The target is 1,4-dihydroxy-2-naphthoyl-CoA hydrolase from Prochlorococcus marinus.

Target sequence: MLNSLLPADWLYLERIVRFGETDSAGVIHFYQLLRWCHESWEESLERYGLKAADVFPNILNKEKQPLVALPIIHCEADFWKPLQTGDHISIELLPKKISAGSFQVTFKFKRGDNYVAQALIQHQAINSQTRSCCELSTKINSWLAESLCID

Starting minibinder sequence: DNEDDRLRVSIDIDISDPDDVKAVAVAILNGKTYDPVIGIFERDDYGALWVYIDLDFDDRNKAFILLKID

Backbone model:
């Protein structure tokens, strides 16, 4: 029995283009790509074993708020091919630690064997109470470290 | 067909001053770089920070971004 975790389990995701994500011509609004990126990162953290409450604000339980917030300070996207309702999209996540207090995730989008888009979102860690820059949480650092497997 | 409307968007968000957050977007459509666009910021009733960026390339080509950044 193979008893090893593989980064592909949390770094390779799939989704299907939904009707509500498309414009009047039936193709995806290109701003939806950034929403997909963030949702994919959230899914990656969940599959890795982190809970949303460990990373994101939770209005129902103020005592369990994360100590470190991760605002977006940069994003970029390249749109190469239109996407339509029902298209099956694979998403590869490529996390990279930038500094003790920041990281980025590159997202590569494919339909079949063809790349249709790519994007990048960069996050800066700040203390949730003081709003000063700080180091990444232990949990985010763990996810980053185990996502950097060369093999 | 894959080389027709190639769009690249880049957004920088400066959060260094909590009272003066600035987002600047640059778009490149088919190799042409458009002038930077300043984003509009809103905080909702719970303090979450949203940015809205409206990109108008011409009458037929428009894009907008609504992003929760914090």
């Amino acid at each position: 029995m193979l008893n090893s975790l593989l980064p592909a389990d949390w770094l390779y995701l799939e989704r299907i283009v939904r009707f509500g994500e498309t414009d009047s011509a039936g193709v995806i609004h290109f701003y939806q790509l950034l929403r997909w990126c963030h949702e994919s990162w959230e899914e990656s953290l969940e599959r890795y074993g982190l809970k949303a409450a460990d990373v994101f604000p939770n209005i129902l339980n103020k005592e369990k708020q994360p100590l470190v917030a991760l605002p977006i300070i940069h994003c970029e996207a390249d749109f190469w091919k239109p996407l339509q309702t029902g298209d099956h999209i694979s998403i590869e996540l490529l996390p990279k630690k930038i500094s003790a207090g920041s990281f980025q995730v590159t997202f590569k989008f494919k339909r079949g064997d063809n790349y249709v888009a790519q994007a990048l979102i960069q996050h800066q860690a700040i203390n949730s109470q003081t709003r000063s820059c700080c180091e990444l949480s232990t949990k985010i650092n763990s996810w980053l470290a185990e996502s950097l497997c060369i093999d | 067909d894959n080389e027709d409307d190639r769009l690249r968007v880049s957004i920088d968000i400066d959060i260094s001053d909590p009272d003066d957050v600035k987002a600047v977007a640059v778009a490149i459509l088919n190799g042409k770089t458009y002038d930077p666009v300043i984003g509009i910021f809103e905080r909702d009733d719970y303090g979450a920070l949203w940015v809205y960026i409206d990109l108008d390339f011409d009458d037929r080509n428009k894009a907008f971004i609504l992003l929760k950044i914090d």

All structures and binding outcomes here are computed, and none has been measured.

## Mutant 1: R8H

Predicted binding with R8H worsens. On the binder's first strand, R8 forms salt bridges with target E76 and D78. Histidine still lies against both and hydrogen-bonds to D78, but the bridges go, and binder L7, A63 and I69 lose nonpolar contacts. In this background, either loss could contribute. The starting design remains the parent sequence.

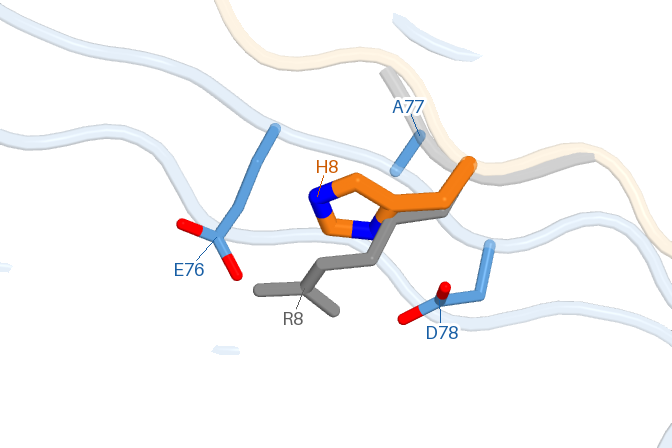
R8H beside target E76, A77 and D78, with the old side chain gray, the new one orange and target residues blue. Here and below, any dashes link polar atoms that lie close in one sampled model; the text follows the consensus of the predictions, so the two can differ.

## Mutant 2: I38D/F64R/D70Q

The thing to know about I38D/F64R/D70Q is that it weakens the predicted interaction. On the binder's fifth strand, F64 rests against target Y31, which arginine only grazes. Q70 reduces a salt bridge with target R131 to a hydrogen bond, while loop position 38 has no steady contact either way. Losing aromatic packing and a charge pair plausibly hurts, but the swaps cannot be separated.

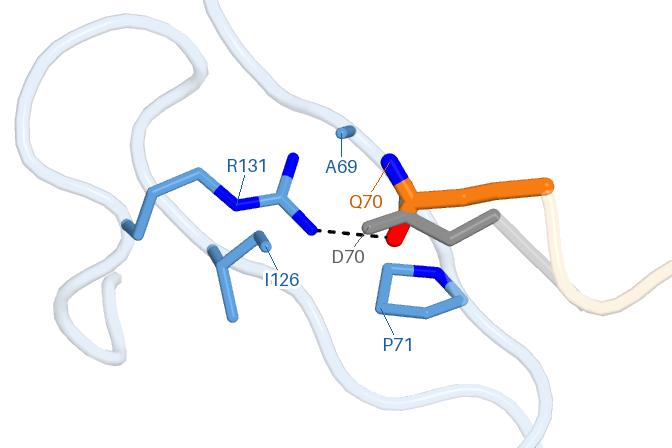
D70Q with target A69, P71, I126 and R131.

## Mutant 3: R8H/I11V/A63N/D70N

With R8H/I11V/A63N/D70N in place, the modelled binder appears to match the parent sequence. V11 preserves the hydrogen bonds to target H74 and C75, which come from its backbone. H8 again gives up the salt bridges, N63 loosens from target F30, and N70 from target P71 and R131. New packing by binder P18 and I69 may compensate. Nothing is carried forward.

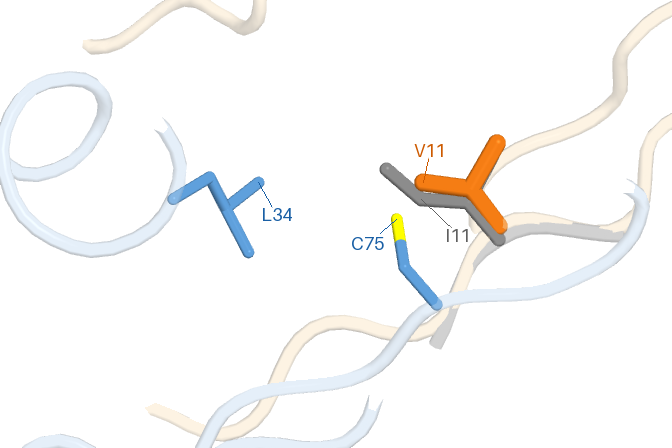
I11V with target L34 and C75.

## Mutant 4: I65V

According to the prediction, I65V makes the binder worse at holding the target. This fifth-strand isoleucine only brushes target Y31 and L34, whereas valine settles against F30 and L34. Farther along, however, binder I69 loses its packing and backbone hydrogen bond with target I72. That loosened strand pairing may outweigh new polar contacts to target R131.

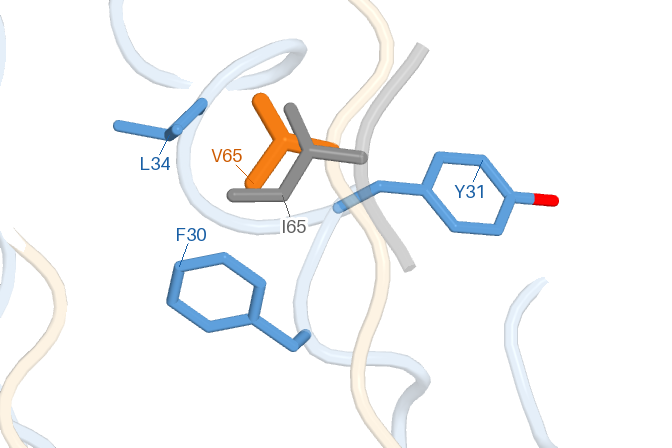
I65V with target F30, Y31 and L34.

## Mutant 5: L66P

The next swap is L66P, and the predicted outcome is an improvement. Leucine has no steady target contact, but proline sits against target Y31, as does its fifth-strand neighbor I65 now. Binder A63 and F64 release target F30 and Y31. Proline's constrained ring may reshape how this stretch meets the aromatic patch. This mutant becomes the parent sequence.

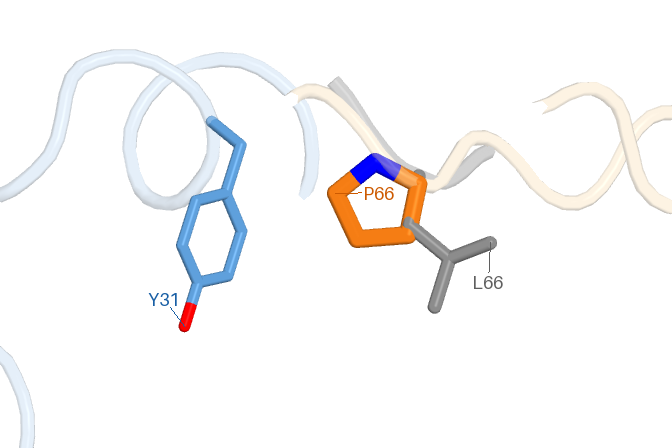
L66P with target Y31.

## Mutant 6: R8H/F41V/A63E

Computed binding with R8H/F41V/A63E improves. The longer E63 reaches target F30, a contact that alanine lacks in the parent sequence. H8 trades the salt bridges for packing and a hydrogen bond to target D78, and position 41, on the third strand, has no steady target contact before or after. Regaining F30 is an attractive explanation, though no swap is isolated. All three are kept.

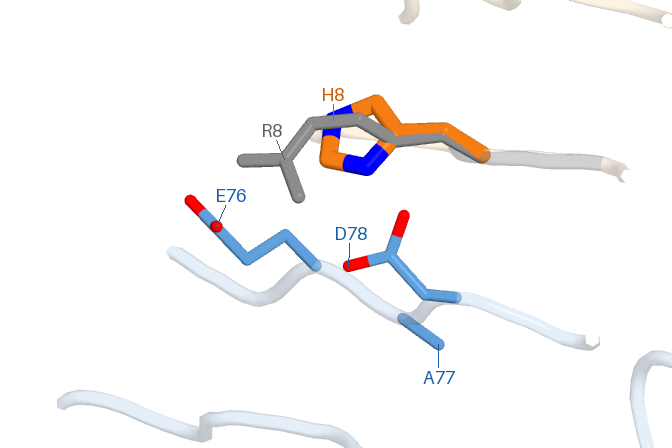
R8H with target E76, A77 and D78.

## Mutant 7: V9I

The thing to know about V9I is that it leaves predicted binding alone. Both residues lean on target F30 from the first strand and pair through the backbone with target A77. The extra carbon seems tolerated without benefit, and binder L7 and I65 lose contacts with the aromatic patch. V9 stays.

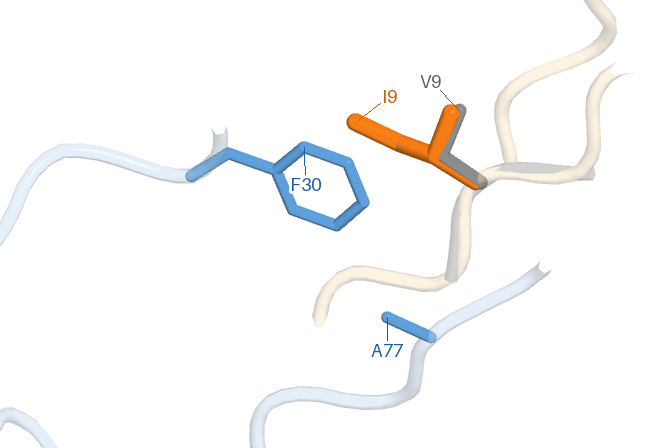
V9I with target F30 and A77.

## Mutant 8: D1S/E3A/N61R

With D1S/E3A/N61R in place, the binder is predicted to fall far short of the parent sequence, and it can no longer be placed reliably on the target. Beforehand, D1 in the N-terminal loop only skims target K81, while E3 and fifth-strand N61 have no steady partners. These contacts do not explain so large a drop.

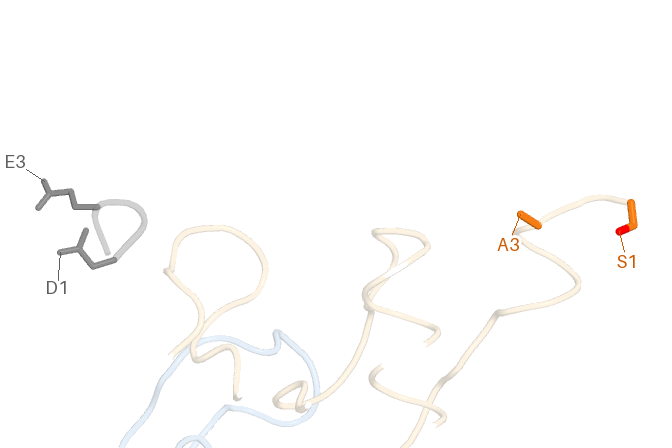
D1S and E3A, with the old binder laid onto the new pose and no target residue near enough to draw.

## Mutant 9: V9I/V21I/D54E/P66E

According to the prediction, V9I/V21I/D54E/P66E makes the binder no better or worse at holding the target. I9 keeps valine's contacts, and loop position 21 and fourth-strand position 54 stay out of the interface. E66 hardly reaches target Y31, and binder I65 loses it too, so close packing there seems dispensable in this combination. The parent sequence stands.

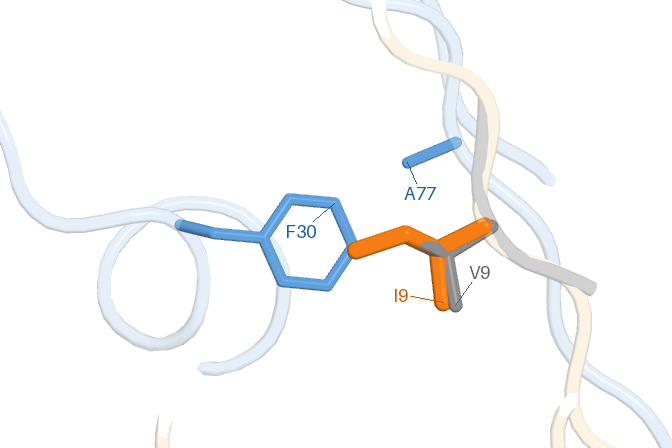
V9I beside target F30 and A77.

## Mutant 10: E3A/D45A/D59G/N61R

The binder next takes E3A/D45A/D59G/N61R, and the predicted outcome is a slight improvement. A3 now brushes target P82 and R61 brushes target F79, while loop positions 45 and 59 still have no steady contact. Such faint touches explain little. E3A and N61R are evidently tolerated here, which casts suspicion on D1S or its combination with them in mutant 8. All four swaps join the parent sequence.

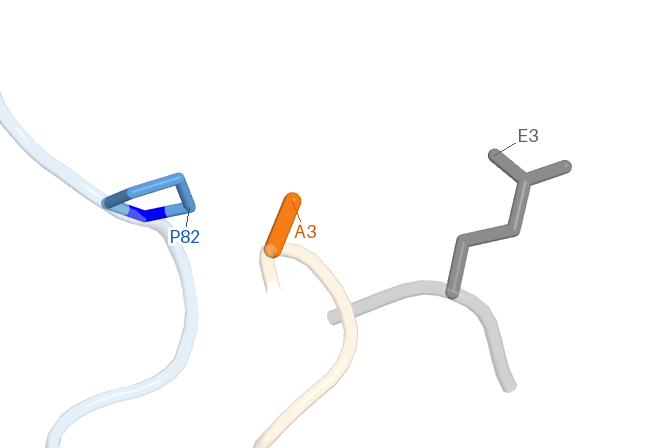
E3A near target P82, with the old binder laid onto the new pose.

## Mutant 11: H8Y/V9S/K68F

Predicted binding with H8Y/V9S/K68F worsens sharply, leaving no trustworthy pose. In the parent sequence, H8 hydrogen-bonds to target D78, V9 covers target F30, and K68 just reaches target I72. A small polar serine would cover an aromatic ring poorly and favors strands less than valine does, but either new aromatic residue could also be responsible.

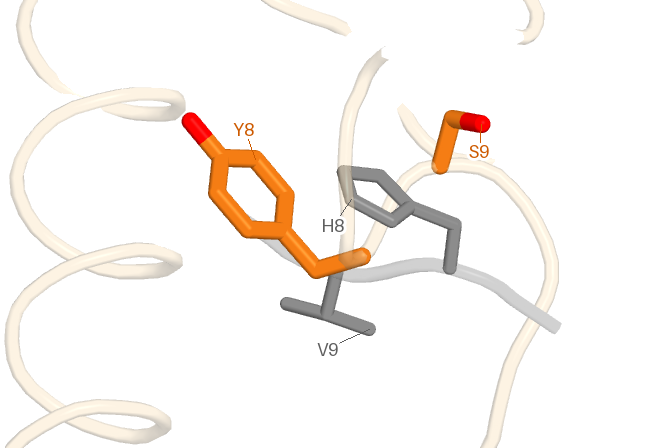
H8Y and V9S, with the old binder laid onto the new pose and no target residue near enough to draw.

## Mutant 12: H8R

The thing to know about H8R is that it leaves the computed interaction about as strong as before. Arginine restores the salt bridges to target E76 and D78, but binder E63 loses its packing against target F30, and binder L67 against target I72. Compared with mutant 1, this suggests that the value of those bridges depends on the surrounding sequence. H8 stays.

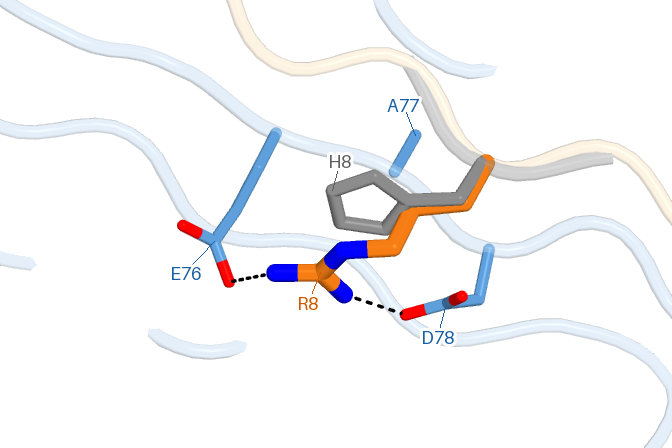
H8R with target E76, A77 and D78.

## Mutant 13: D1N

With D1N in place, the binder is expected to match the parent sequence. Asparagine meets target A25, where aspartate has no steady partner, while binder R6 slips off target W80. The negative charge on this first side chain therefore seems unnecessary here. The swap is not kept.

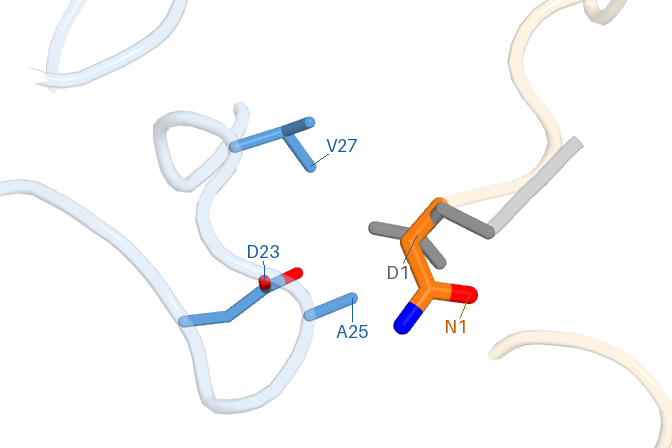
D1N with target D23, A25 and V27.

## Mutant 14: S10H/E63M/P66Y/D70E

According to the prediction, S10H/E63M/P66Y/D70E makes the binder worse at holding the target. On the first strand, H10 fits more closely than serine against target H74 and E76, and at the C-terminus E70 keeps the salt bridge to target R131. M63 still contacts target F30 but loses glutamate's hydrogen bond to its backbone. Bulky Y66 scarcely meets target Y31, which binder I65 also releases. The losses at 63 and 66 are plausible causes, though neither is isolated.

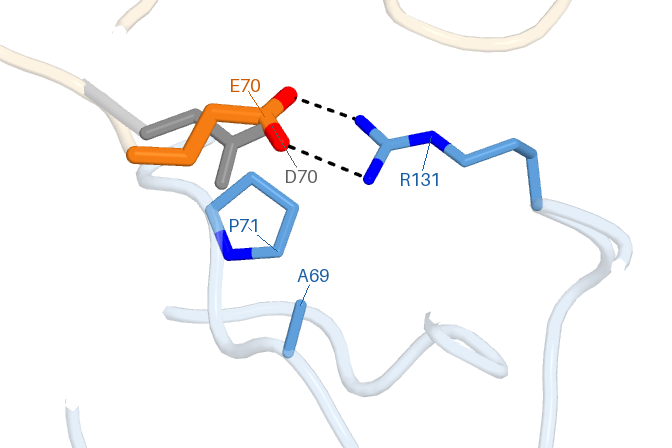
D70E with target A69, P71 and R131.

## Mutant 15: R61T/E63N/D70Q

The binder takes R61T/E63N/D70Q, and the predicted outcome is a decline. T61 drops the light touch on target F79. N63 loses the hydrogen bond to the backbone of target F30 and most of the packing. Q70 leaves target P71 and holds R131 by a hydrogen bond instead of a salt bridge. Binder L67 also parts from target I72, suggesting a generally looser fifth strand.

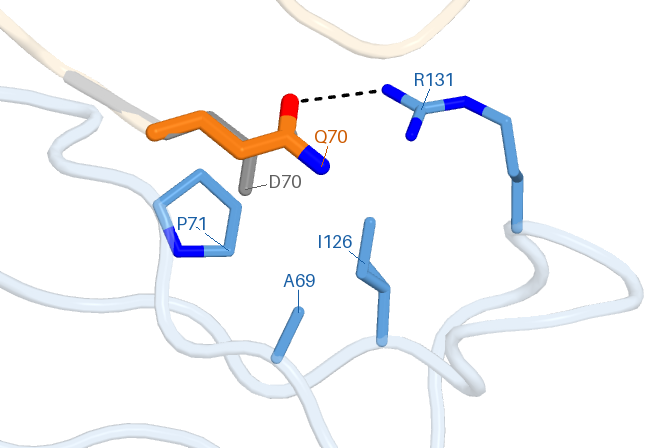
D70Q with target A69, P71, I126 and R131.

## What the target wants

The best design is mutant 10, predicted to bind far better than the start. It carries E3A/R8H/F41V/D45A/D59G/N61R/A63E/L66P.

Final sequence: DNADDRLHVSIDIDISDPDDVKAVAVAILNGKTYDPVIGIVERDAYGALWVYIDLDFDGRRKEFIPLKID

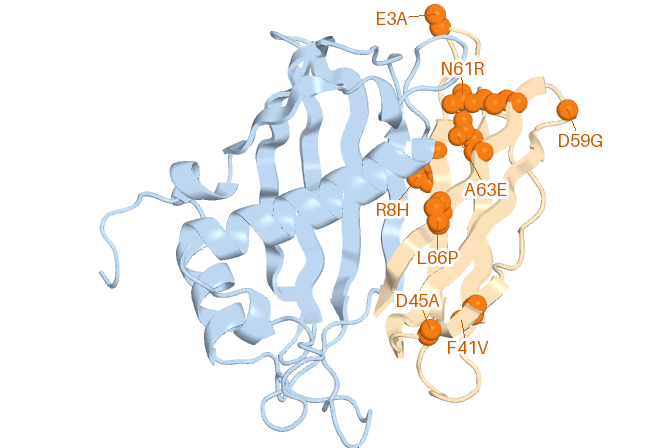
The final complex, with the target pale blue, the binder pale orange and side chains that differ from the start as orange spheres.

The predictions favor a binder that pairs its strands with the target's. Binder L7, V9, I11 and I13 make backbone hydrogen bonds to target F79, A77, C75 and I73, and binder I69 pairs with target I72. These binder positions are all hydrophobic, with isoleucine tolerated at 9 and, in one combination, valine at 11. Position 8 faces the target's acidic E76 and D78, where arginine does better in the starting design and histidine equals it in the final one.

Against target F30 and Y31, the predictions favor isoleucine at binder position 65 and proline at 66, the only swap to help on its own. Glutamate at 63 offers both packing and a hydrogen bond, and an acid at 70 pairs with target R131, although the evidence for both comes from combined swaps. The predictions argue against shortening I65 and, less certainly, against making position 9 polar amid bulky swaps or neutralizing 63 and 70 together.